Designing a minibinder against NADH-quinone oxidoreductase subunit E

Target, from Candidatus Hakubella thermalkaliphila: MSSTRQGKRGQLIPILQQIQGRFGYLPKEEMVKVAELCGVTESTVFGVASFYALFRFTPIGKTRVMVCRGTACHVRGARQIMEATEKELGIKEGQTTPDLEYTLESVACIGCCALGPCIMTIETTEGQVTSTVHGRLNSGKVTEIFARGRE

Starting binder, 69 residues: SEYLRRLNREMRQYQRNGRAFMEVLRDMLEDNRGDRAEARSIMRMMRVARRRYEATMRDRMEVRRELLQ

The two are predicted to dock like this:
Amino acid sequence: MSSTRQGKRGQLIPILQQIQGRFGYLPKEEMVKVAELCGVTESTVFGVASFYALFRFTPIGKTRVMVCRGTACHVRGARQIMEATEKELGIKEGQTTPDLEYTLESVACIGCCALGPCIMTIETTEGQVTSTVHGRLNSGKVTEIFARGRE
Amino acid sequence: SEYLRRLNREMRQYQRNGRAFMEVLRDMLEDNRGDRAEARSIMRMMRVARRRYEATMRDRMEVRRELLQ
Repeated sequence: MSSTRQGKRGQLIPILQQIQGRFGYLPKEEMVKVAELCGVTESTVFGVASFYALFRFTPIGKTRVMVCRGTACHVRGARQIMEATEKELGIKEGQTTPDLEYTLESVACIGCCALGPCIMTIETTEGQVTSTVHGRLNSGKVTEIFARGRE
Repeated sequence: SEYLRRLNREMRQYQRNGRAFMEVLRDMLEDNRGDRAEARSIMRMMRVARRRYEATMRDRMEVRRELLQ
């Protein structure tokens, strides 16, 4: 499949993944550009993206809050950290705050098990990605992380 | 009825989207023939997608059957 059109189509999913990694979702404008770049219709881009439920079509919160649920973090109280975070943000795991500031998720491992329990925050601003790991948490420290962000 | 017509339309669209998705994955796999790690990742994605497709169609066919009663 080295033809010009077919080779470009094989780039569709990787490009969509890059866009979502950058923006947190698939903006309509970007999907239009991808259709042109890959030589497929806009309907095909949307159909492919919507088929596999990993792609988002609406903005997620500016800050992704990921609570580690790896085995070490679980033993050290990741459930209590998730509960404290849900209370602090006023949302449940998998949801986004109404003001679009935060999206709350759990992840299997963020690579900081020795610092558990931990949260990683990922803020995306104008295409720039800034990540921070907050380790050795308790519910009081969770409150401190998010109290400043709501001022 | 109206719900049955809508369900059938949604199922057909889901099938079309699934076929397009798998065609893209096959092109992706071909583009990466020389990269064993990437090819394995793509094949994993194909397996997950196929499993989810089958489960989704099964669920929707069950709903369709209930609507025909």

The site is mostly helical. The binder's first helix lies across target Arg9 to Pro14 and a largely nonpolar patch of Gly47, Val48, Phe51 and Tyr52, which its second helix also reaches. Every structure and binding effect here is computed rather than measured. Each design mutates the parent sequence, meaning the best one so far.

If the parent sequence acquires G18I, which way does binding move?

Prediction: Sharply downward. Binder Gly18, in the first helix, only grazes target Phe51, and with isoleucine no reliable complex emerges. A branched side chain probably crowds a spot where glycine lets the helix approach closely.

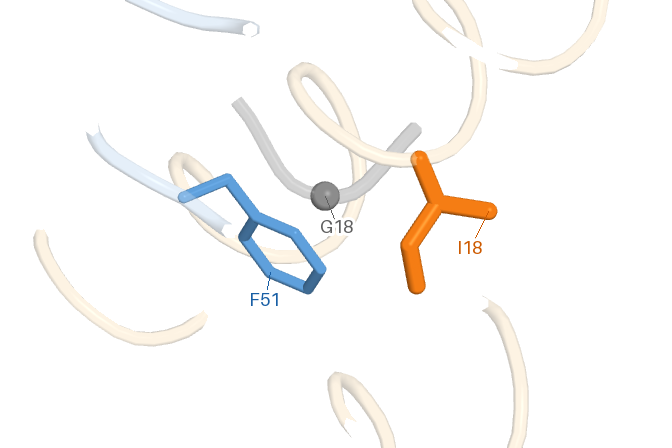
G18I beside target Phe51, with the old residue gray, the new one orange and the target blue. Only one of the repeated predictions is pictured each time, with dashes for its possible hydrogen bonds; only those that persist from model to model count as bonds in the text.

Would R52Y disrupt binding?

Prediction: No, binding looks undisturbed. In the second helix, binder Arg52 just brushes target Ala53, whereas tyrosine rests against target Tyr52 and Ile110. Binder Leu7 also gains target Thr71, but binder Met45 loses target Tyr52, so the changes may cancel.

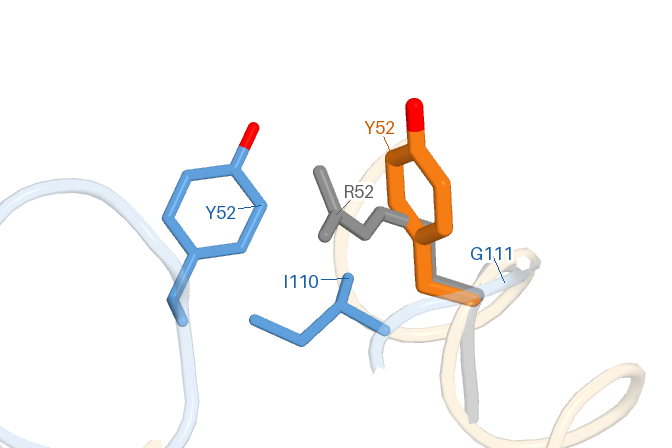
R52Y with target Tyr52, Ile110 and Gly111.

Is E23R+R52H better than, worse than or the same as the parent sequence?

Prediction: Worse, with no dependable pose. Binder Glu23, in the first helix, forms a salt bridge with target Arg9, and arginine would put like charges together. That is a plausible cause, though histidine at the marginal position 52 may contribute.

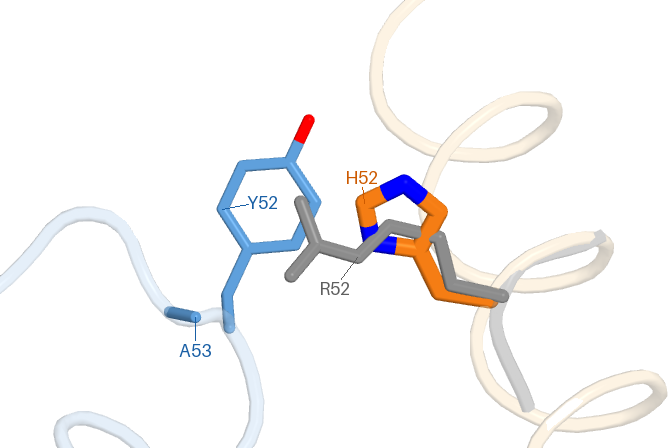
R52H with target Tyr52 and Ala53.

Assume N17L is introduced. Does binding drop?

Prediction: Yes, steeply. Binder Asn17, in the first helix, fits against target Gly47 and Phe51, and the leucine design cannot be placed with confidence. Although leucine is more hydrophobic, this close approach may need asparagine's compact shape or polar amide.

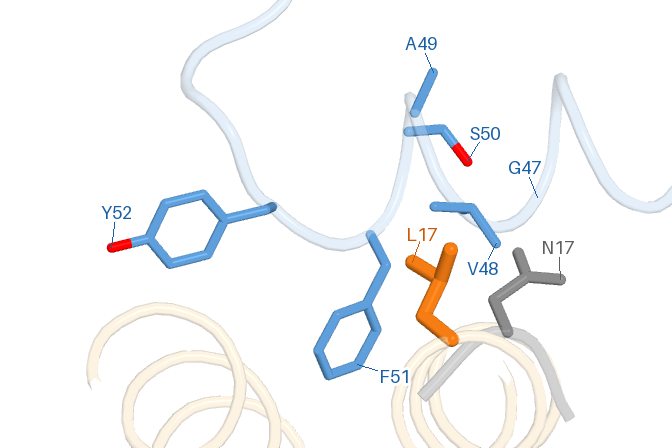
N17L with target Gly47 through Tyr52.

Where would Y14F take binding?

Prediction: Probably nowhere. Binder Tyr14, in the first helix, leans on target Phe51, and phenylalanine does likewise. The ring appears to make the contact without needing the hydroxyl.

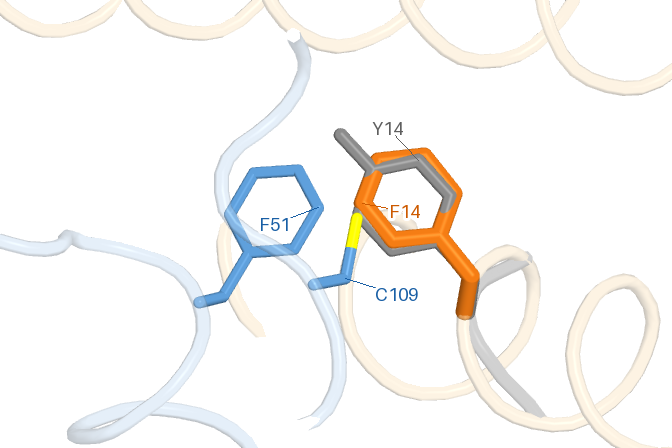
Y14F with target Phe51 and Cys109.

Does A49E interfere with binding?

Prediction: No, it enhances binding. Binder Ala49, in the second helix, scarcely reaches target Phe51, while the longer glutamate lies against target Tyr52. Binder Val24 also gains target Val48, and binder Arg52 hydrogen-bonds to the backbone of target Phe51. The benefit may come from this closer overall fit rather than the charge. A49E enters the parent sequence.

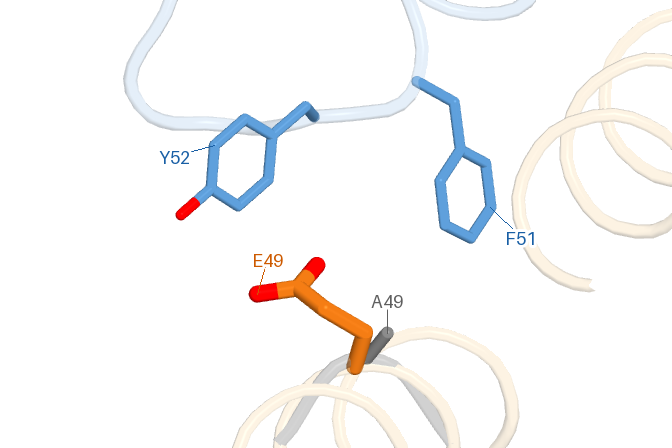
A49E with target Phe51 and Tyr52.

How does A20L+M28Q compare with the parent sequence?

Prediction: Better. In the first helix, binder Ala20 hardly meets target Val48, but leucine covers both Thr44 and Val48, while binder Val24 gives up its Val48 contact. Glutamine at 28 keeps methionine's contacts with target Gly10 and Pro14. Leucine filling spare room is an appealing explanation, but neither mutation is tested alone. Both are carried forward.

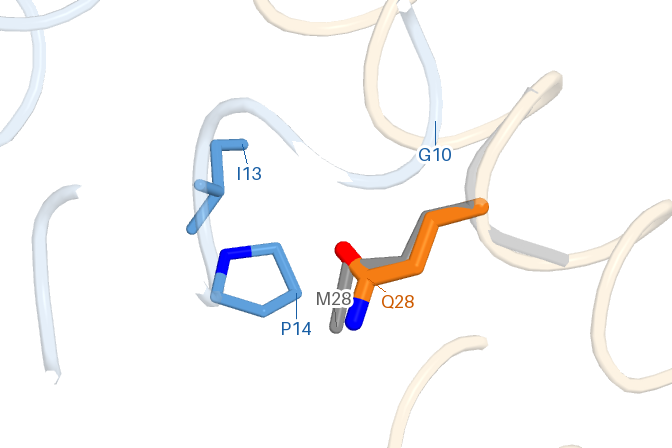
M28Q with target Gly10, Ile13 and Pro14.

Suppose F21L+D31A is introduced. Does binding fall?

Prediction: Yes, a long way, and no credible pose remains. Binder Phe21, midway along the first helix, sits among target Ile13, Val48, Phe51 and Tyr52, whereas binder Asp31 only skims target Gly7, Gly10 and Gln11. Losing the broad ring seems the likelier cause, though the two effects cannot be separated.

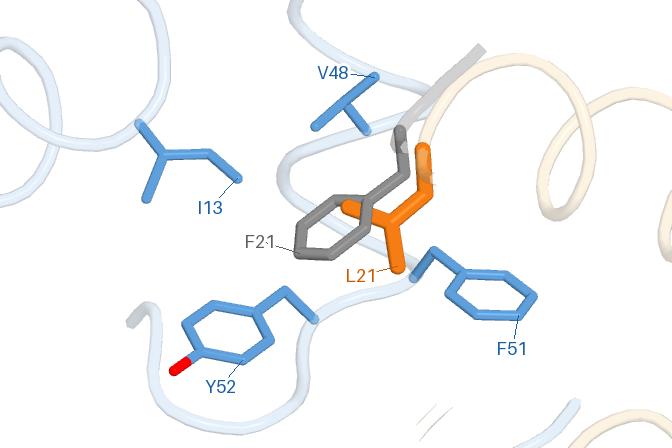
F21L with target Ile13, Val48, Phe51 and Tyr52.

With E10K+Q28S+V63G, which way does binding go?

Prediction: It stays about flat, although the pose shifts. Binder Glu10 touches target Gly70 and hydrogen-bonds to Thr71, and binder Val63 touches target Ala72; neither replacement holds a steady contact. Binder Ser28 loses target Pro14 but hydrogen-bonds to the Gly10 backbone, and binder Asp27 stops packing against target Arg9. The lost contacts may be dispensable, or offset by the new bond.

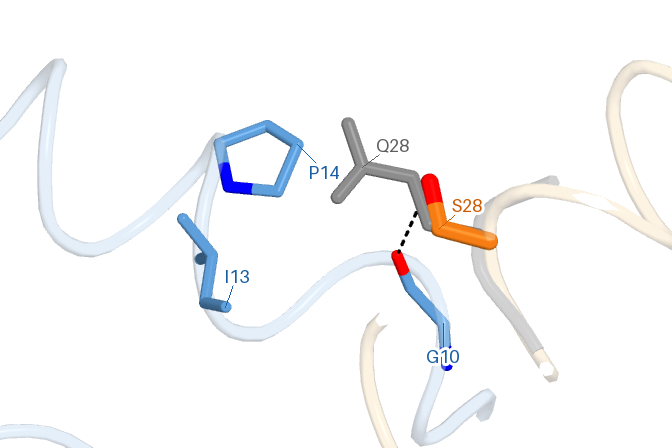
Q28S with target Gly10, Ile13 and Pro14.

Would Y3D impair binding?

Prediction: No, it looks unchanged. Near the binder's N-terminus, Tyr3 rests on target His74, and aspartate touches target Val75 instead. Tolerance of such different chemistry suggests that this edge contributes little.

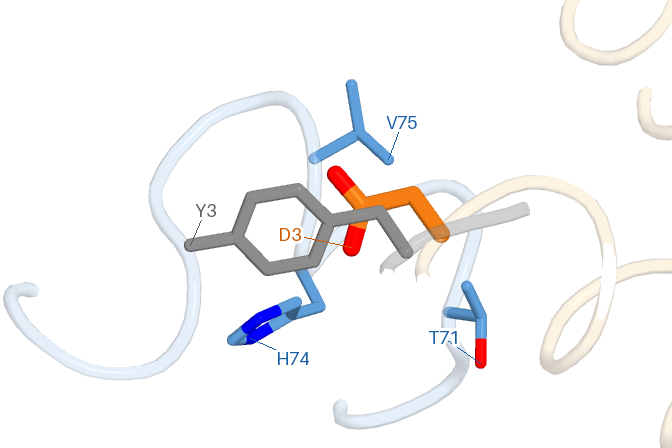
Y3D with target Thr71, His74 and Val75.

Is Q28Y+M45W+D59Y better, worse or the same for binding?

Prediction: Much worse. Binder Tyr28 keeps target Gly10 and Pro14. In the second helix, Trp45 adds target Ile13 and Gln17 to methionine's Tyr52 contact, and Tyr59 adds target Ala72, Cys73 and Arg76 to aspartate's Cys113 and Ala114. Binder Leu7 also gains target Ala72. This wider footprint does not explain the decline, although the bulky rings might strain the fit.

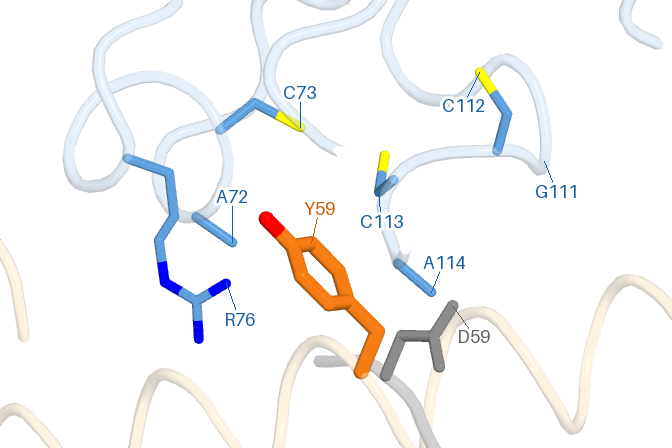
D59Y with target Ala72, Cys73, Arg76, Cys113 and Ala114.

Assume Y14Q+Q28I is introduced. Does binding weaken?

Prediction: Yes, greatly, and the binder's placement becomes uncertain. Glutamine removes the ring that binder Tyr14 sets against target Phe51, which phenylalanine preserves. Isoleucine brings branching near the backbone where binder Gln28 meets target Gly10 and Pro14. Either could be responsible.

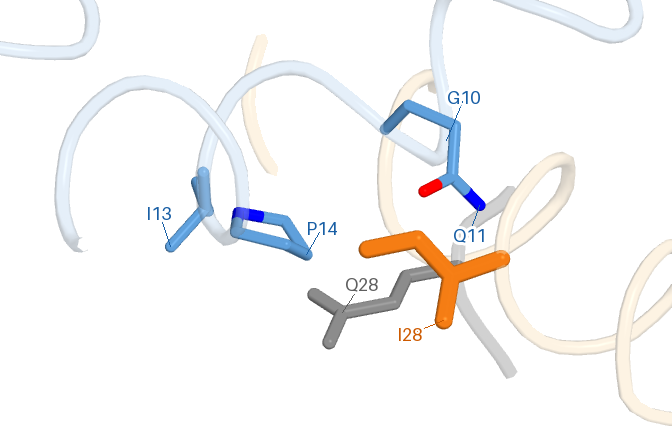
Q28I with target Gly10, Gln11, Ile13 and Pro14.

If the parent sequence takes on V24A+R52N+L67N, where does binding head?

Prediction: Upward, most likely, with a shifted pose. Binder Val24, in the first helix, contacts target Arg9, Leu12 and Ile13; alanine keeps only Ile13. Binder Arg52's hydrogen bond to the target Phe51 backbone disappears, as does binder Leu67's faint touch on target Val75, and neither asparagine finds a lasting partner. These losses do not account for the gain, though a smaller residue at 24 may let the helix settle better. All three mutations join the parent sequence.

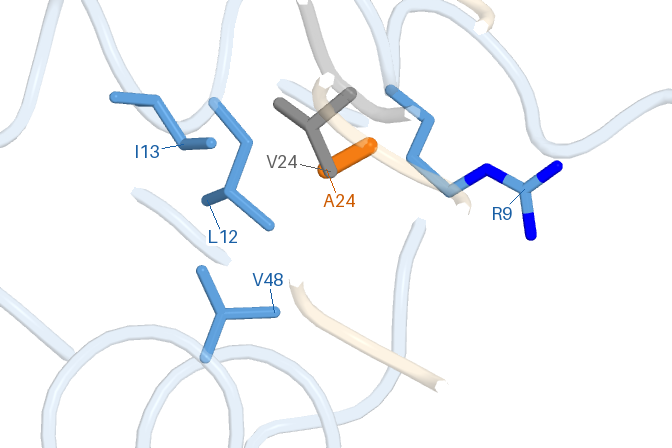
V24A with target Arg9, Leu12, Ile13 and Val48.

Would F21I disrupt binding?

Prediction: Yes, severely, leaving no trustworthy pose. This mutation isolates binder Phe21, and hydrophobicity alone appears insufficient there. Isoleucine probably cannot span target Ile13, Val48, Phe51 and Tyr52 as a flat ring does.

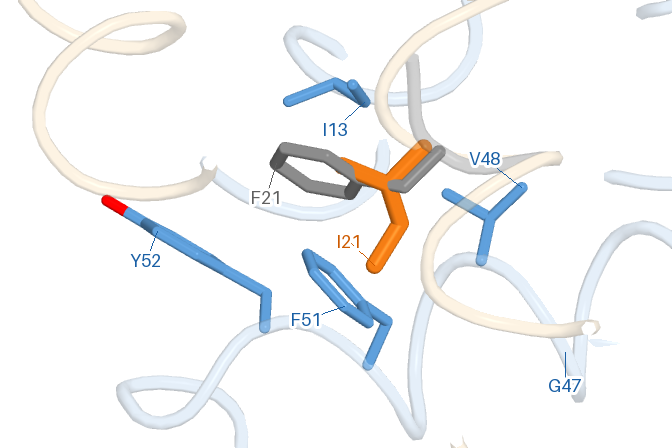
F21I with target Ile13, Gly47, Val48, Phe51 and Tyr52.

How does F21E+E30D rank against the parent sequence?

Prediction: Far worse, with no convincing complex. Glutamate puts a charge into the nonpolar pocket that holds binder Phe21, which is probably costly. Shortening binder Glu30, which touches target Ser2, may also matter.

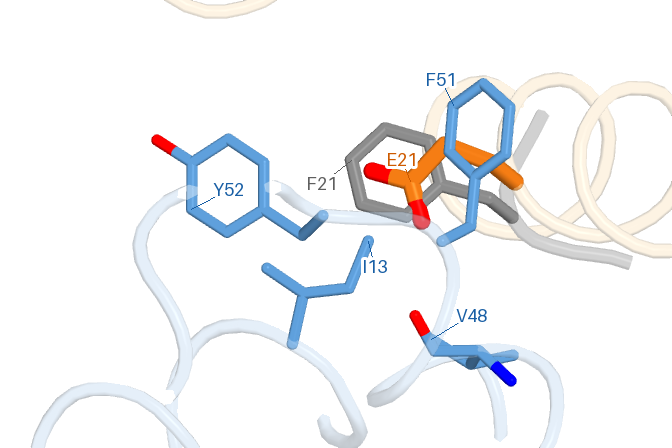
F21E with target Ile13, Val48, Phe51 and Tyr52.

Suppose F21I+A24V is introduced. Does binding decline?

Prediction: Yes, markedly, and the pose is unresolved. Binder Ala24 shares target Ile13 with binder Phe21, but restoring the larger valine does not make up for replacing the ring with isoleucine.

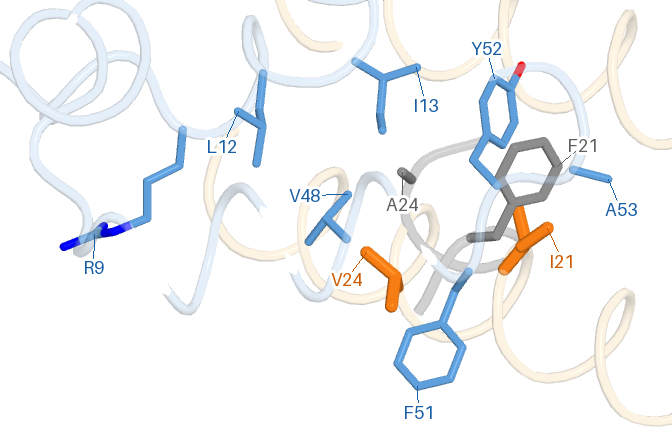
F21I+A24V with target Arg9, Leu12, Ile13, Val48, Phe51 and Tyr52.

Which way would F21Y+R26Q move binding?

Prediction: Strongly downward. Binder Tyr21 touches the same target residues as phenylalanine, and neither arginine nor glutamine at binder position 26 holds a target contact, so the contacts offer no explanation. Burying a hydroxyl may be costly, but an indirect effect of R26Q remains possible.

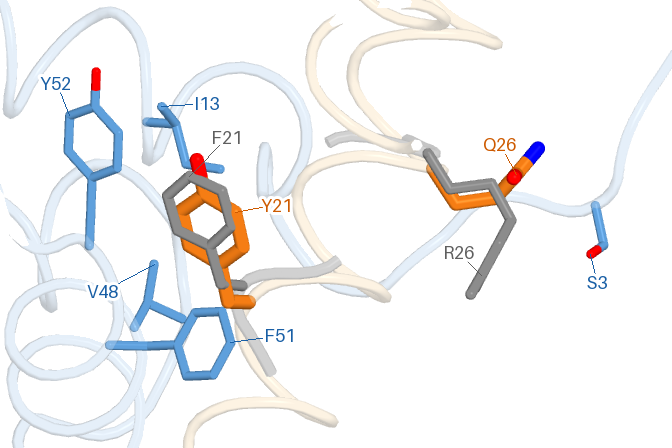
F21Y+R26Q with target Ser3, Ile13, Val48, Phe51 and Tyr52.

The best design overall carries A20L+V24A+M28Q+A49E+R52N+L67N. It has a confidently modelled interface and is predicted to bind far better than the starting binder.

Final sequence: SEYLRRLNREMRQYQRNGRLFMEALRDQLEDNRGDRAEARSIMRMMRVERRNYEATMRDRMEVRRENLQ

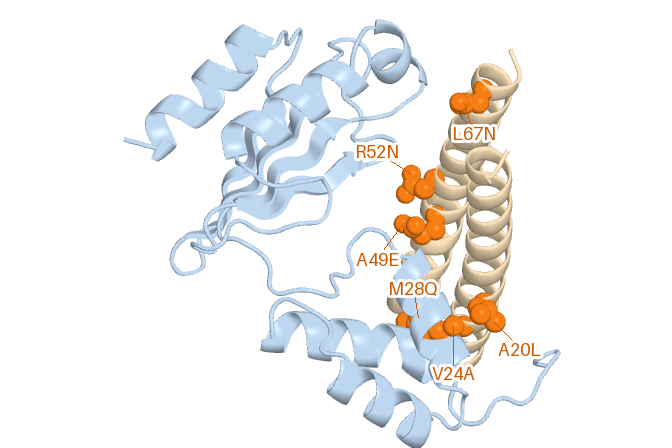
The final complex, with the target pale blue, the binder pale orange and side chains that differ from the start as orange spheres.

For this target, the predictions favor a first helix anchored by phenylalanine at binder position 21, among target Ile13, Val48, Phe51 and Tyr52. Around target Phe51, they favor an aromatic ring at binder 14, asparagine at 17 and glycine at 18. Binder Glu23 and Asp27 complement the positive charge of target Arg9, and binder Leu25 lies on target Ile13. From the second helix, binder Met45 and Tyr53 meet target Tyr52 and Phe51 respectively, and glutamate is preferred to alanine at 49. Binder Leu20, Ala24 and Gln28 suit the surface, though each is supported only in combination with other mutations. Binder positions 3 and 52 appear more forgiving.

The predictions argue most directly against isoleucine at binder 18 or 21 and leucine at 17. Combined mutations also caution against other replacements for Phe21, a positive charge facing target Arg9, and adding several large rings at once. Close fit around the nonpolar patch appears to matter more than a larger footprint.